# Side-chain changes in a minibinder against KhpA

The starting design was a helical minibinder of 92 residues, modelled against a helical face of the bacterial RNA-binding protein KhpA. Structures and effects on binding alike were computed rather than measured, and are best read as plausible estimates.

Target sequence: MKEFVEYIVKNLVDHPDKVVISEIGGTHTLIIELSVEKSDIGKIIGKKGKTINAIRTLLMSVASRNGIRVNLEILEEANQEEEASQPAT

Starting design: SNESDAARERRADREGDRIATRFVRRYKRIFRRRKREATEGDEDYRRIDVEDEDVMSAIKKIAKKLAKPAIRKGGVAAARQIMIGYLTEIAD

Predicted starting complex, target first:
């Protein structure tokens, strides 16, 4: 699973050496977390999210043969926690 | 020269599109067969709608984006082998 995502993503981005993929596994659920160079995030998401949705569909295809649910998440830095973590204490 | 680069790019684009079209066709065939064989207790196969043209178009675009660099690096035959290899991993 990780290798399949890695191959796809590294061929879509301009900075394949910055691609980091993590698998977080449970019994029947697998979470794949993807980190890429900031300038490459748009290339993974694609217009109207069509590229990331197609990647998720391909992953579902592979996971379904094994009875596993897979979720793909793109790690974006500094969402909401950044403001809560900057109190002057 | 620029002419050689432009002709090479146009060939890669055309051949990449052909490989991507073949990839989607094979993908659909694989999942139509697996849906028939996995009807009992396998809800995930039923959620993959290979007749949804929006999904298939996006998959084609991904396949083309994967095929074109492979064509530039190792030629059309190498790119075809790589894409067929990934269809085999999806199927089995």
């Amino acid at each position: 699973m990780k290798e399949f995502v890695e191959y796809i993503v590294k061929n879509l981005v301009d900075h394949p050496d910055k691609v980091v993929i993590s698998e977080i596994g449970g019994t029947h659920t697998l979470i794949i977390e993807l980190s890429v160079e900031k300038s490459d995030i748009g290339k993974i998401i694609g217009k109207k999210g069509k590229t990331i949705n197609a990647i998720r569909t391909l992953l579902m295809s592979v996971a379904s043969r094994n009875g596993i649910r897979v979720n793909l998440e793109i790690l974006e830095e500094a969402n909401q926690e950044e403001e809560a973590s900057q109190p002057a204490t | 020269s620029n002419e050689s680069d432009a002709a090479r790019e146009r060939r890669a684009d055309r051949e990449g599109d052909r490989i991507a079209t073949r990839f989607v066709r094979r993908y659909k065939r694989i999942f139509r067969r697996r849906k028939r064989e996995a009807t009992e207790g396998d809800e995930d196969y039923r959620r993959i709608d290979v007749e949804d043209e929006d999904v298939m178009s996006a998959i084609k675009k991904i396949a083309k984006k994967l095929a074109k660099p492979a064509i530039r690096k190792g030629g059309v035959a190498a790119a075809r082998q790589i894409m067929i290899g990934y269809l085999t991993e999806i199927a089995d």

Binder helix 3 lay along a largely hydrophobic patch, with Ile59 against target Ala54, Thr57 and Leu58, Ile62 against target Ile8, Thr51, Ala54 and Ile55, and Leu66 against target Tyr7, Ile8 and Asn11. From helix 1, Tyr27 hydrogen-bonded to target Ser61, while helix 4 covered target Phe4, Tyr7 and Val62. Each mutant was made from, and compared with, the best design so far, termed the incumbent.

(1) Tyr27Leu with Ala91Leu was expected to make little difference, and the starting design remained the incumbent. At position 27, leucine lost tyrosine's packing and hydrogen bond with target Ser61 and only grazed Leu58, against which binder Ile59 also stopped packing. In helix 4, Leu91 gained a backbone hydrogen bond to target Arg65, which may have offset these losses.

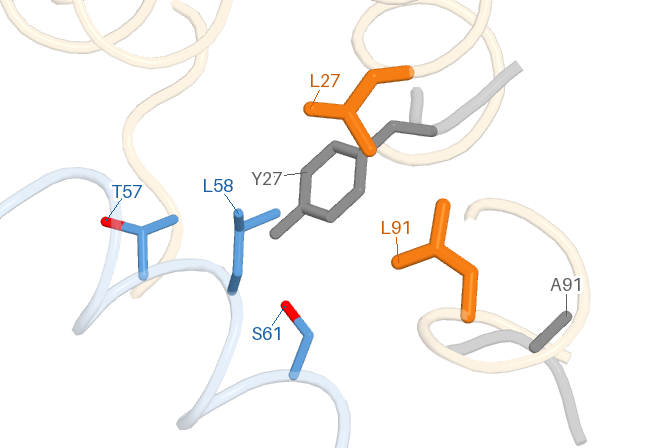
Tyr27Leu and Ala91Leu, with old side chains in gray, new ones in orange and target Thr57, Leu58 and Ser61 in blue. The close-ups each come from a single predicted structure, whose polar contacts are dashed; some don't hold up in repeat predictions, and the text doesn't count them.

(2) Asp44Asn and Ile48Gln together were expected neither to help nor to hurt, and were not kept. Asp44, in helix 2, had only brushed target Arg69, and asparagine found no lasting partner. Loop residue Ile48 had rested on target Met60 and Ser61, whereas glutamine scarcely reached Met60, suggesting that this packing was dispensable.

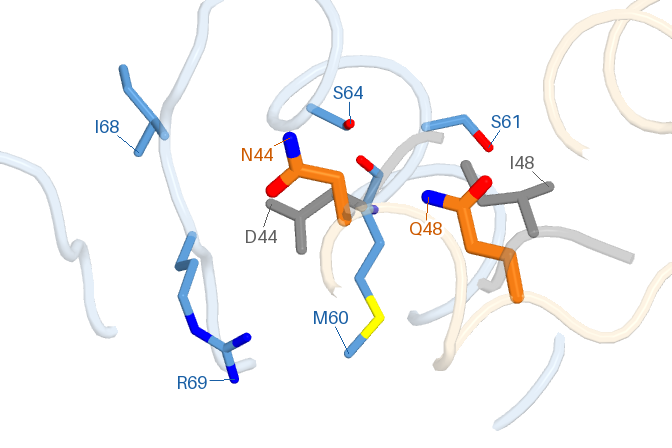
Ile48Gln and Asp44Asn with target Met60, Ser61, Ser64, Ile68 and Arg69.

(3) Ile90Thr left predicted binding about level, so the incumbent stood. Isoleucine had packed from helix 4 against target Val62, and the smaller, more polar threonine made no consistent contact. That hydrophobic contact apparently contributed little.

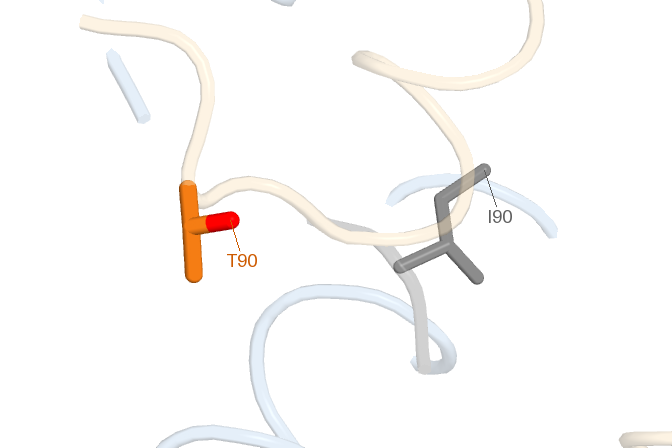
Ile90Thr, with the old binder laid onto the new pose and no target residue near enough to draw.

(4) For Arg47Pro with Glu89Arg, no appreciable effect was expected, and neither change was retained. Arg47 in helix 2 and Glu89 in helix 4 had made glancing contacts with target Met60 and Arg65, respectively. Both contacts disappeared, while binder Ile62 gained packing against target Leu58.

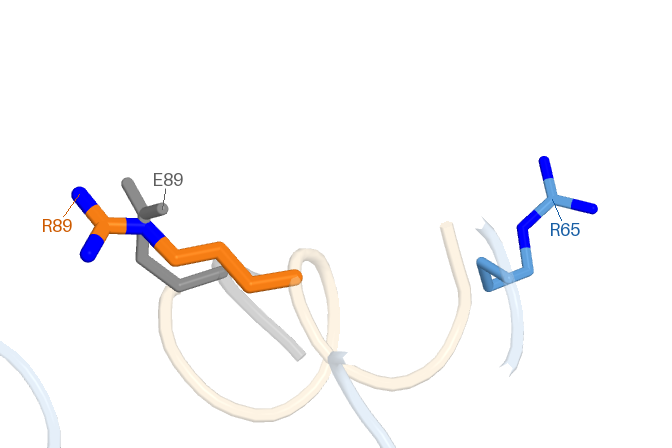
Glu89Arg beside target Arg65.

(5) Phe23Pro combined with Lys65Gln was expected to hurt and was discarded. Binder Phe23 had lightly touched target Leu58, and Lys65 in helix 3 had lain against target Leu12. The mutant could not be placed reliably on the target. Proline lacks a backbone amide hydrogen and may have disrupted helix 1, but its effect was not separated from that of Lys65Gln.

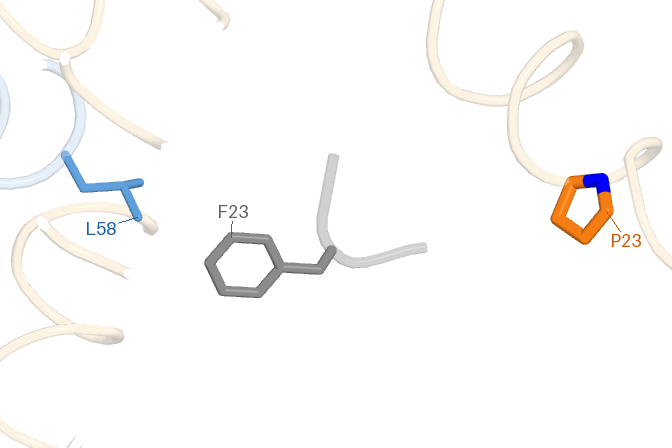
Phe23Pro near target Leu58, with the mutant laid onto the earlier design's pose.

(6) Ala58Tyr and Ile62Thr, both in helix 3, were expected to hurt and were dropped. Ala58 had sat against target Lys50, and Ile62 among target Ile8, Thr51, Ala54 and Ile55. No dependable binding arrangement emerged. Tyrosine may have crowded a space suited to alanine, or threonine may have been too small and polar for the hydrophobic patch.

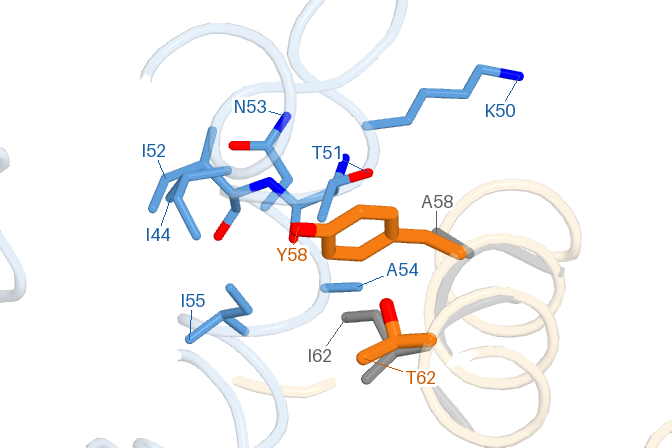
Ile62Thr and Ala58Tyr, laid onto the earlier design's pose, near target Lys50, Thr51, Ala54 and Ile55.

(7) The mutant carrying Asp42Thr and Ala58Phe was expected to hurt binding, leaving the incumbent in place. Loop residue Asp42 had only skimmed target Ser64, whereas Ala58 had packed against target Lys50. The new contacts were too uncertain to interpret. Both aromatic replacements at position 58 accompanied a decline, consistent with limited room there, although neither was tested alone.

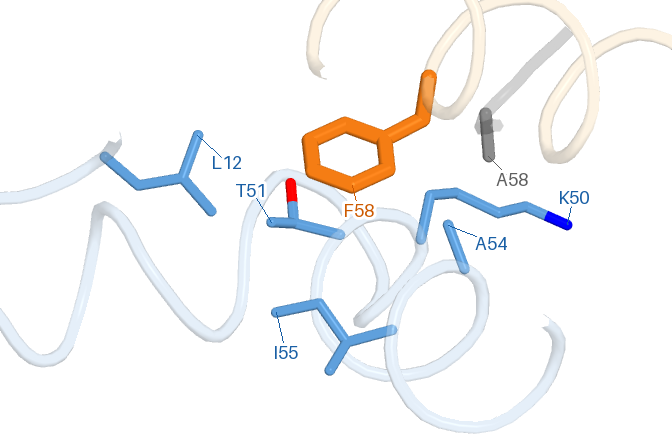
Ala58Phe among target Leu12, Lys50, Thr51, Ala54 and Ile55.

(8) Tyr45Phe was expected to be neutral and was not carried forward. Either ring packed from helix 2 against target Ser64, so the tyrosine hydroxyl appeared unnecessary in this background.

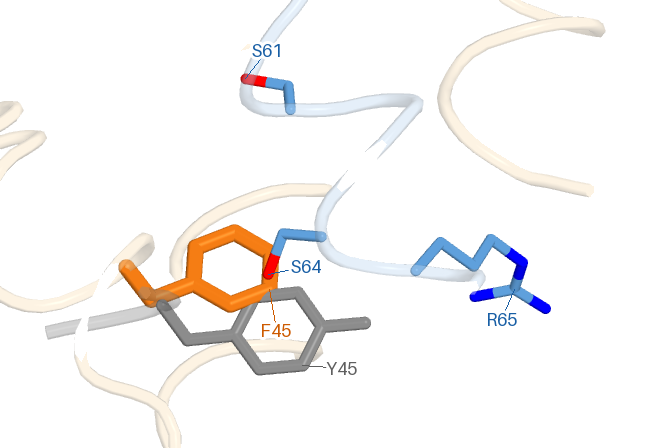
Tyr45Phe with target Ser61, Ser64 and Arg65.

(9) Ile90Val with Asp92Gln was expected to help, and this mutant became the incumbent. Valine kept the contact with target Val62 and added one with Ser61. At the binder's C-terminus, glutamine preserved the backbone hydrogen bond to target Arg65 and also packed against that residue. A closer fit may have outweighed the loss of a negative charge near arginine, but neither change could be credited individually.

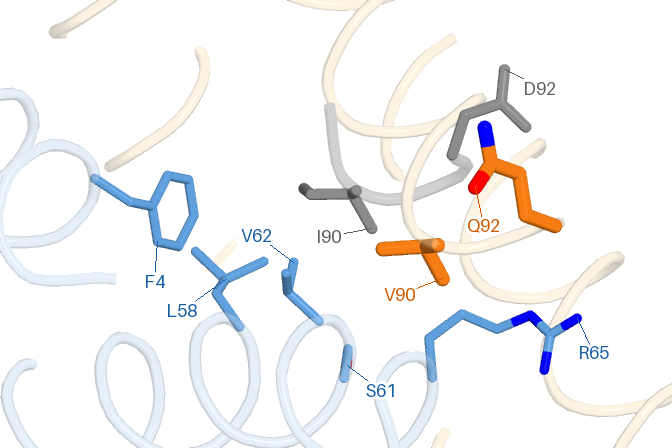
Ile90Val and Asp92Gln with target Phe4, Leu58, Ser61, Val62 and Arg65.

(10) Together, Leu66Tyr and Gln92Trp were expected to hurt severely and were rejected. Binder Leu66 had nestled against target Tyr7, Ile8 and Asn11, and Gln92 had engaged target Arg65. Either larger aromatic side chain could have spoiled the fit, but the modelled complex was too doubtful to show how.

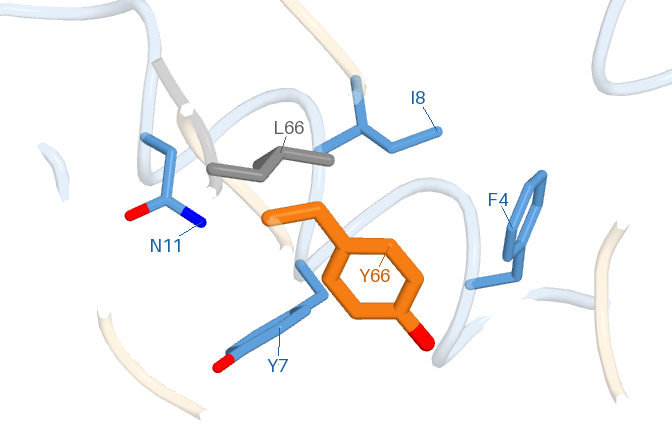
Leu66Tyr with target Phe4, Tyr7, Ile8 and Asn11.

(11) Pairing Phe31Asn with Leu66Tyr was also expected to hurt greatly, and the incumbent held. Phe31 in helix 1 had leaned on target Ser61, and the mutant had no trustworthy placement. Leu66Tyr was common to this mutant and the previous one, suggesting that the site by target Tyr7, Ile8 and Asn11 suited leucine better than a bulky phenol. The accompanying changes could also have contributed.

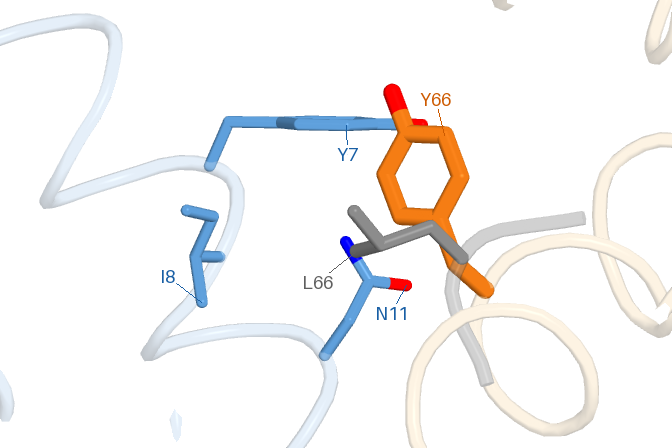
Leu66Tyr, laid onto the earlier design's pose, beside target Tyr7, Ile8 and Asn11.

(12) On its own, Tyr27Phe was expected to hurt, so tyrosine stayed. Phenylalanine still packed against target Leu58 and Ser61 and added Thr57, but could not hydrogen-bond to Ser61. Elsewhere, binder Ile62 gained target Leu12 and binder Val90 lost target Val62. The missing hydrogen bond may have mattered here, but it was not a complete explanation, since mutant 1 had lost it without penalty in a different background.

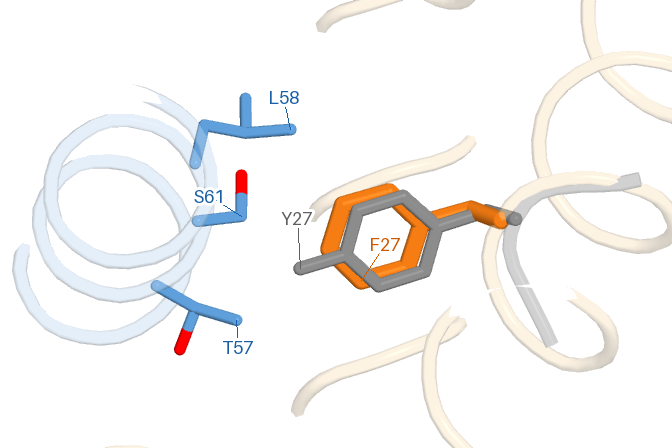
Tyr27Phe with target Thr57, Leu58 and Ser61.

(13) Asp44Phe and Val55Leu were expected to help, and both entered the incumbent. Asp44, which by then formed a salt bridge with target Arg69, gave way to a ring spanning target Met60, Ser61 and Ser64. In helix 3, valine had hardly reached target Ala54 and Thr57, while the longer leucine packed against both and Asn53. The pair plausibly buried enough surface to outweigh losing the salt bridge and binder Ile48's contact with target Ser61.

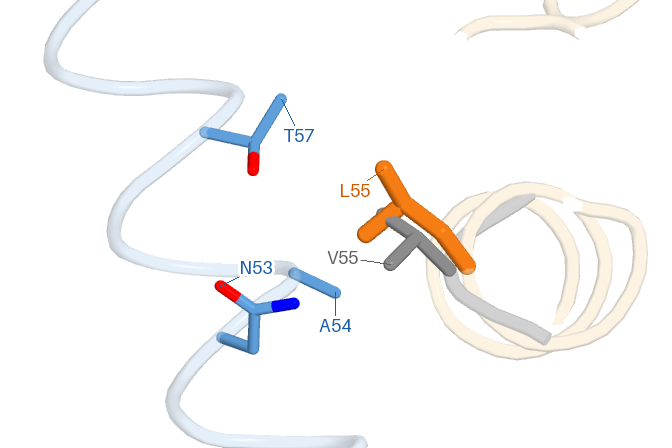
Val55Leu beside target Asn53, Ala54 and Thr57.

(14) Introducing Tyr45Glu and Val90Glu was expected to hurt, and neither was kept. Position 45 exchanged a hydrogen bond to target Arg65 for one to Ser64, while Glu90 left target Ser61 and Val62 and merely grazed Arg65. Binder Tyr86 lost its packing and hydrogen bond with target Leu58, meeting Tyr7 instead, and binder Ile48 lost target Thr57. A new salt bridge from binder Glu43 to target Arg69 apparently did not compensate for the disturbed packing.

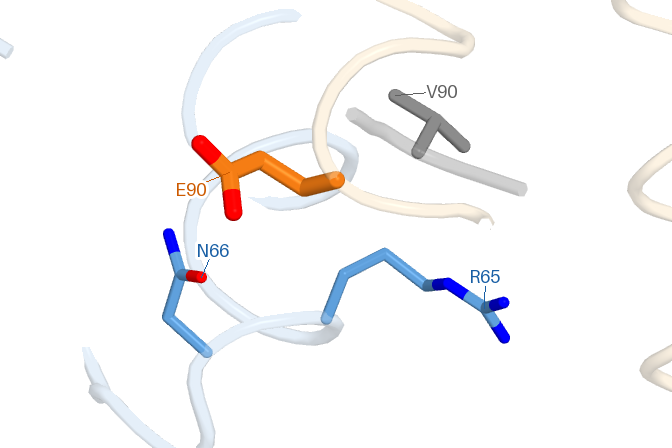
Val90Glu near target Arg65 and Asn66, with the old binder laid onto the new pose.

(15) The single change Phe31Leu was expected to help and was adopted. Leucine made only marginal contact with target Ser61, where phenylalanine had packed, so the benefit was probably indirect. Binder Tyr27 picked up packing with target Leu58, Phe44 reached target Thr57, and Tyr45 hydrogen-bonded to the backbone of target Ser61. The smaller residue may have let these side chains settle, although binder Ile48, Leu66 and Val90 lost interactions with target Thr57, Tyr7 and Val62, respectively.

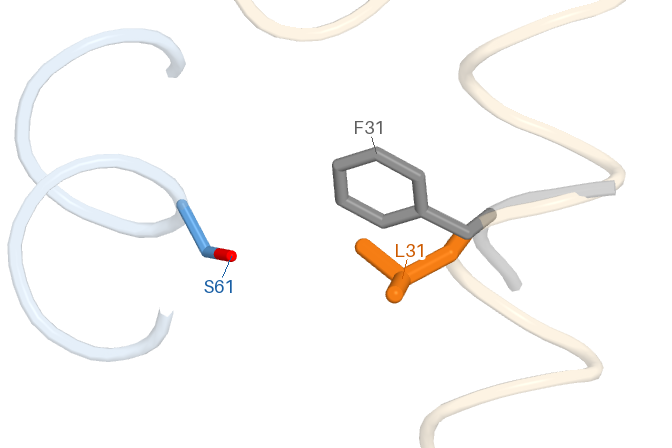
Phe31Leu beside target Ser61.

(16) With Thr39Ser and Tyr86Phe, binding was expected to stay much the same, and the incumbent was retained. Neither residue at loop position 39 engaged the target. In helix 4, Phe86 kept the packing against target Phe4, Leu58 and Val62 but lost the hydrogen bond to the Leu58 backbone, and binder Val90 lost target Ser61. The ring seemed to matter more than its hydroxyl.

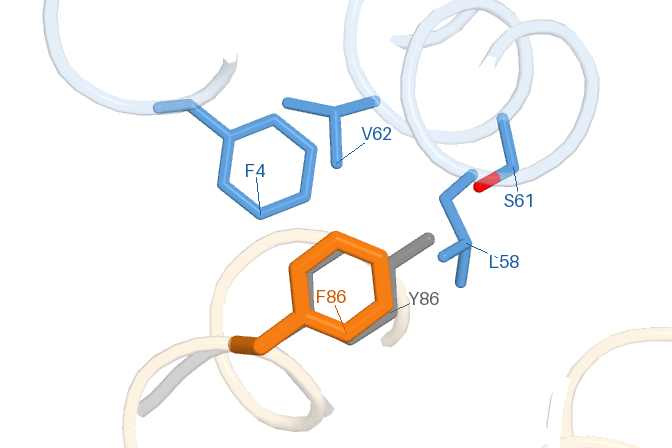
Tyr86Phe with target Phe4, Leu58, Ser61 and Val62.

(17) Phe23Ile plus Glu89Asn was expected to hurt badly and was set aside. In the incumbent, Phe23 packed against target Leu58 and Glu89 against target Val62, and neither shorter replacement maintained its contact. Binder Tyr45, Ile59 and Ile62 also lost packing with target Ser61, Thr57 and Leu58, respectively, although Val90 recovered target Val62. This suggested a broad loosening that could not be assigned to either change alone.

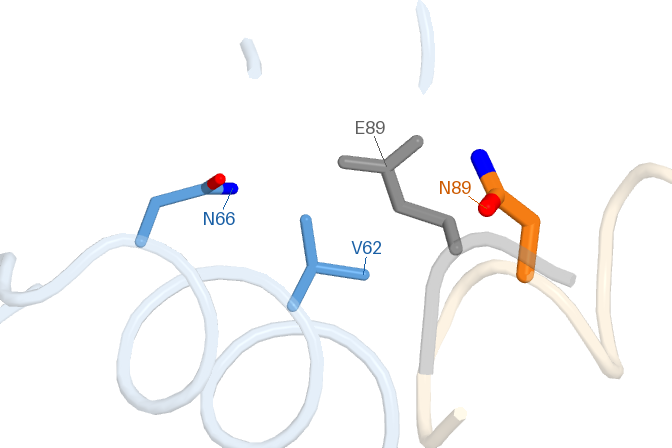
Glu89Asn near target Val62 and Asn66.

The best design overall was mutant 15, which carried Phe31Leu, Asp44Phe, Val55Leu, Ile90Val and Asp92Gln. It was predicted to bind far better than the starting design, and its interface was modelled with confidence.

Final design: SNESDAARERRADREGDRIATRFVRRYKRILRRRKREATEGDEFYRRIDVEDEDLMSAIKKIAKKLAKPAIRKGGVAAARQIMIGYLTEVAQ

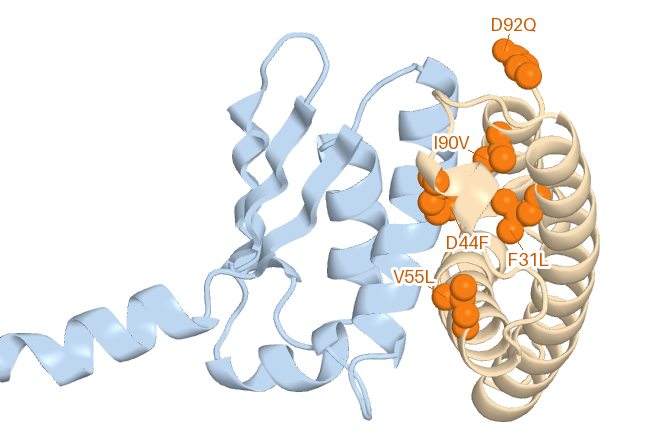
The final complex, with the target in pale blue, the binder in pale orange and side chains differing from the start as orange spheres.

The predictions favored broad hydrophobic coverage of the target helix from Asn53 to Arg65 and of the adjoining Phe4, Tyr7 and Ile8. On the binder, aliphatic Ile59, Ile62 and Leu66 formed the core of the interface, with aromatic Phe23, Tyr27 and Tyr86 gathered around target Leu58. Phenylalanine at binder position 44 together with leucine at 55 extended the coverage, and valine at 90 with glutamine at 92 suited the end near target Arg65. Single changes favored leucine over phenylalanine at 31 and tyrosine over phenylalanine at 27, whereas the hydroxyls at 45 and 86 appeared optional where tested.

The predictions disfavored mutants with aromatic bulk at binder positions 58 or 66, threonine at 62, proline or isoleucine at 23, or glutamates at 45 and 90, though each of these cautions rested on paired changes. In general, they favored side chains sized to lie closely on this surface over charge pairing at its edge.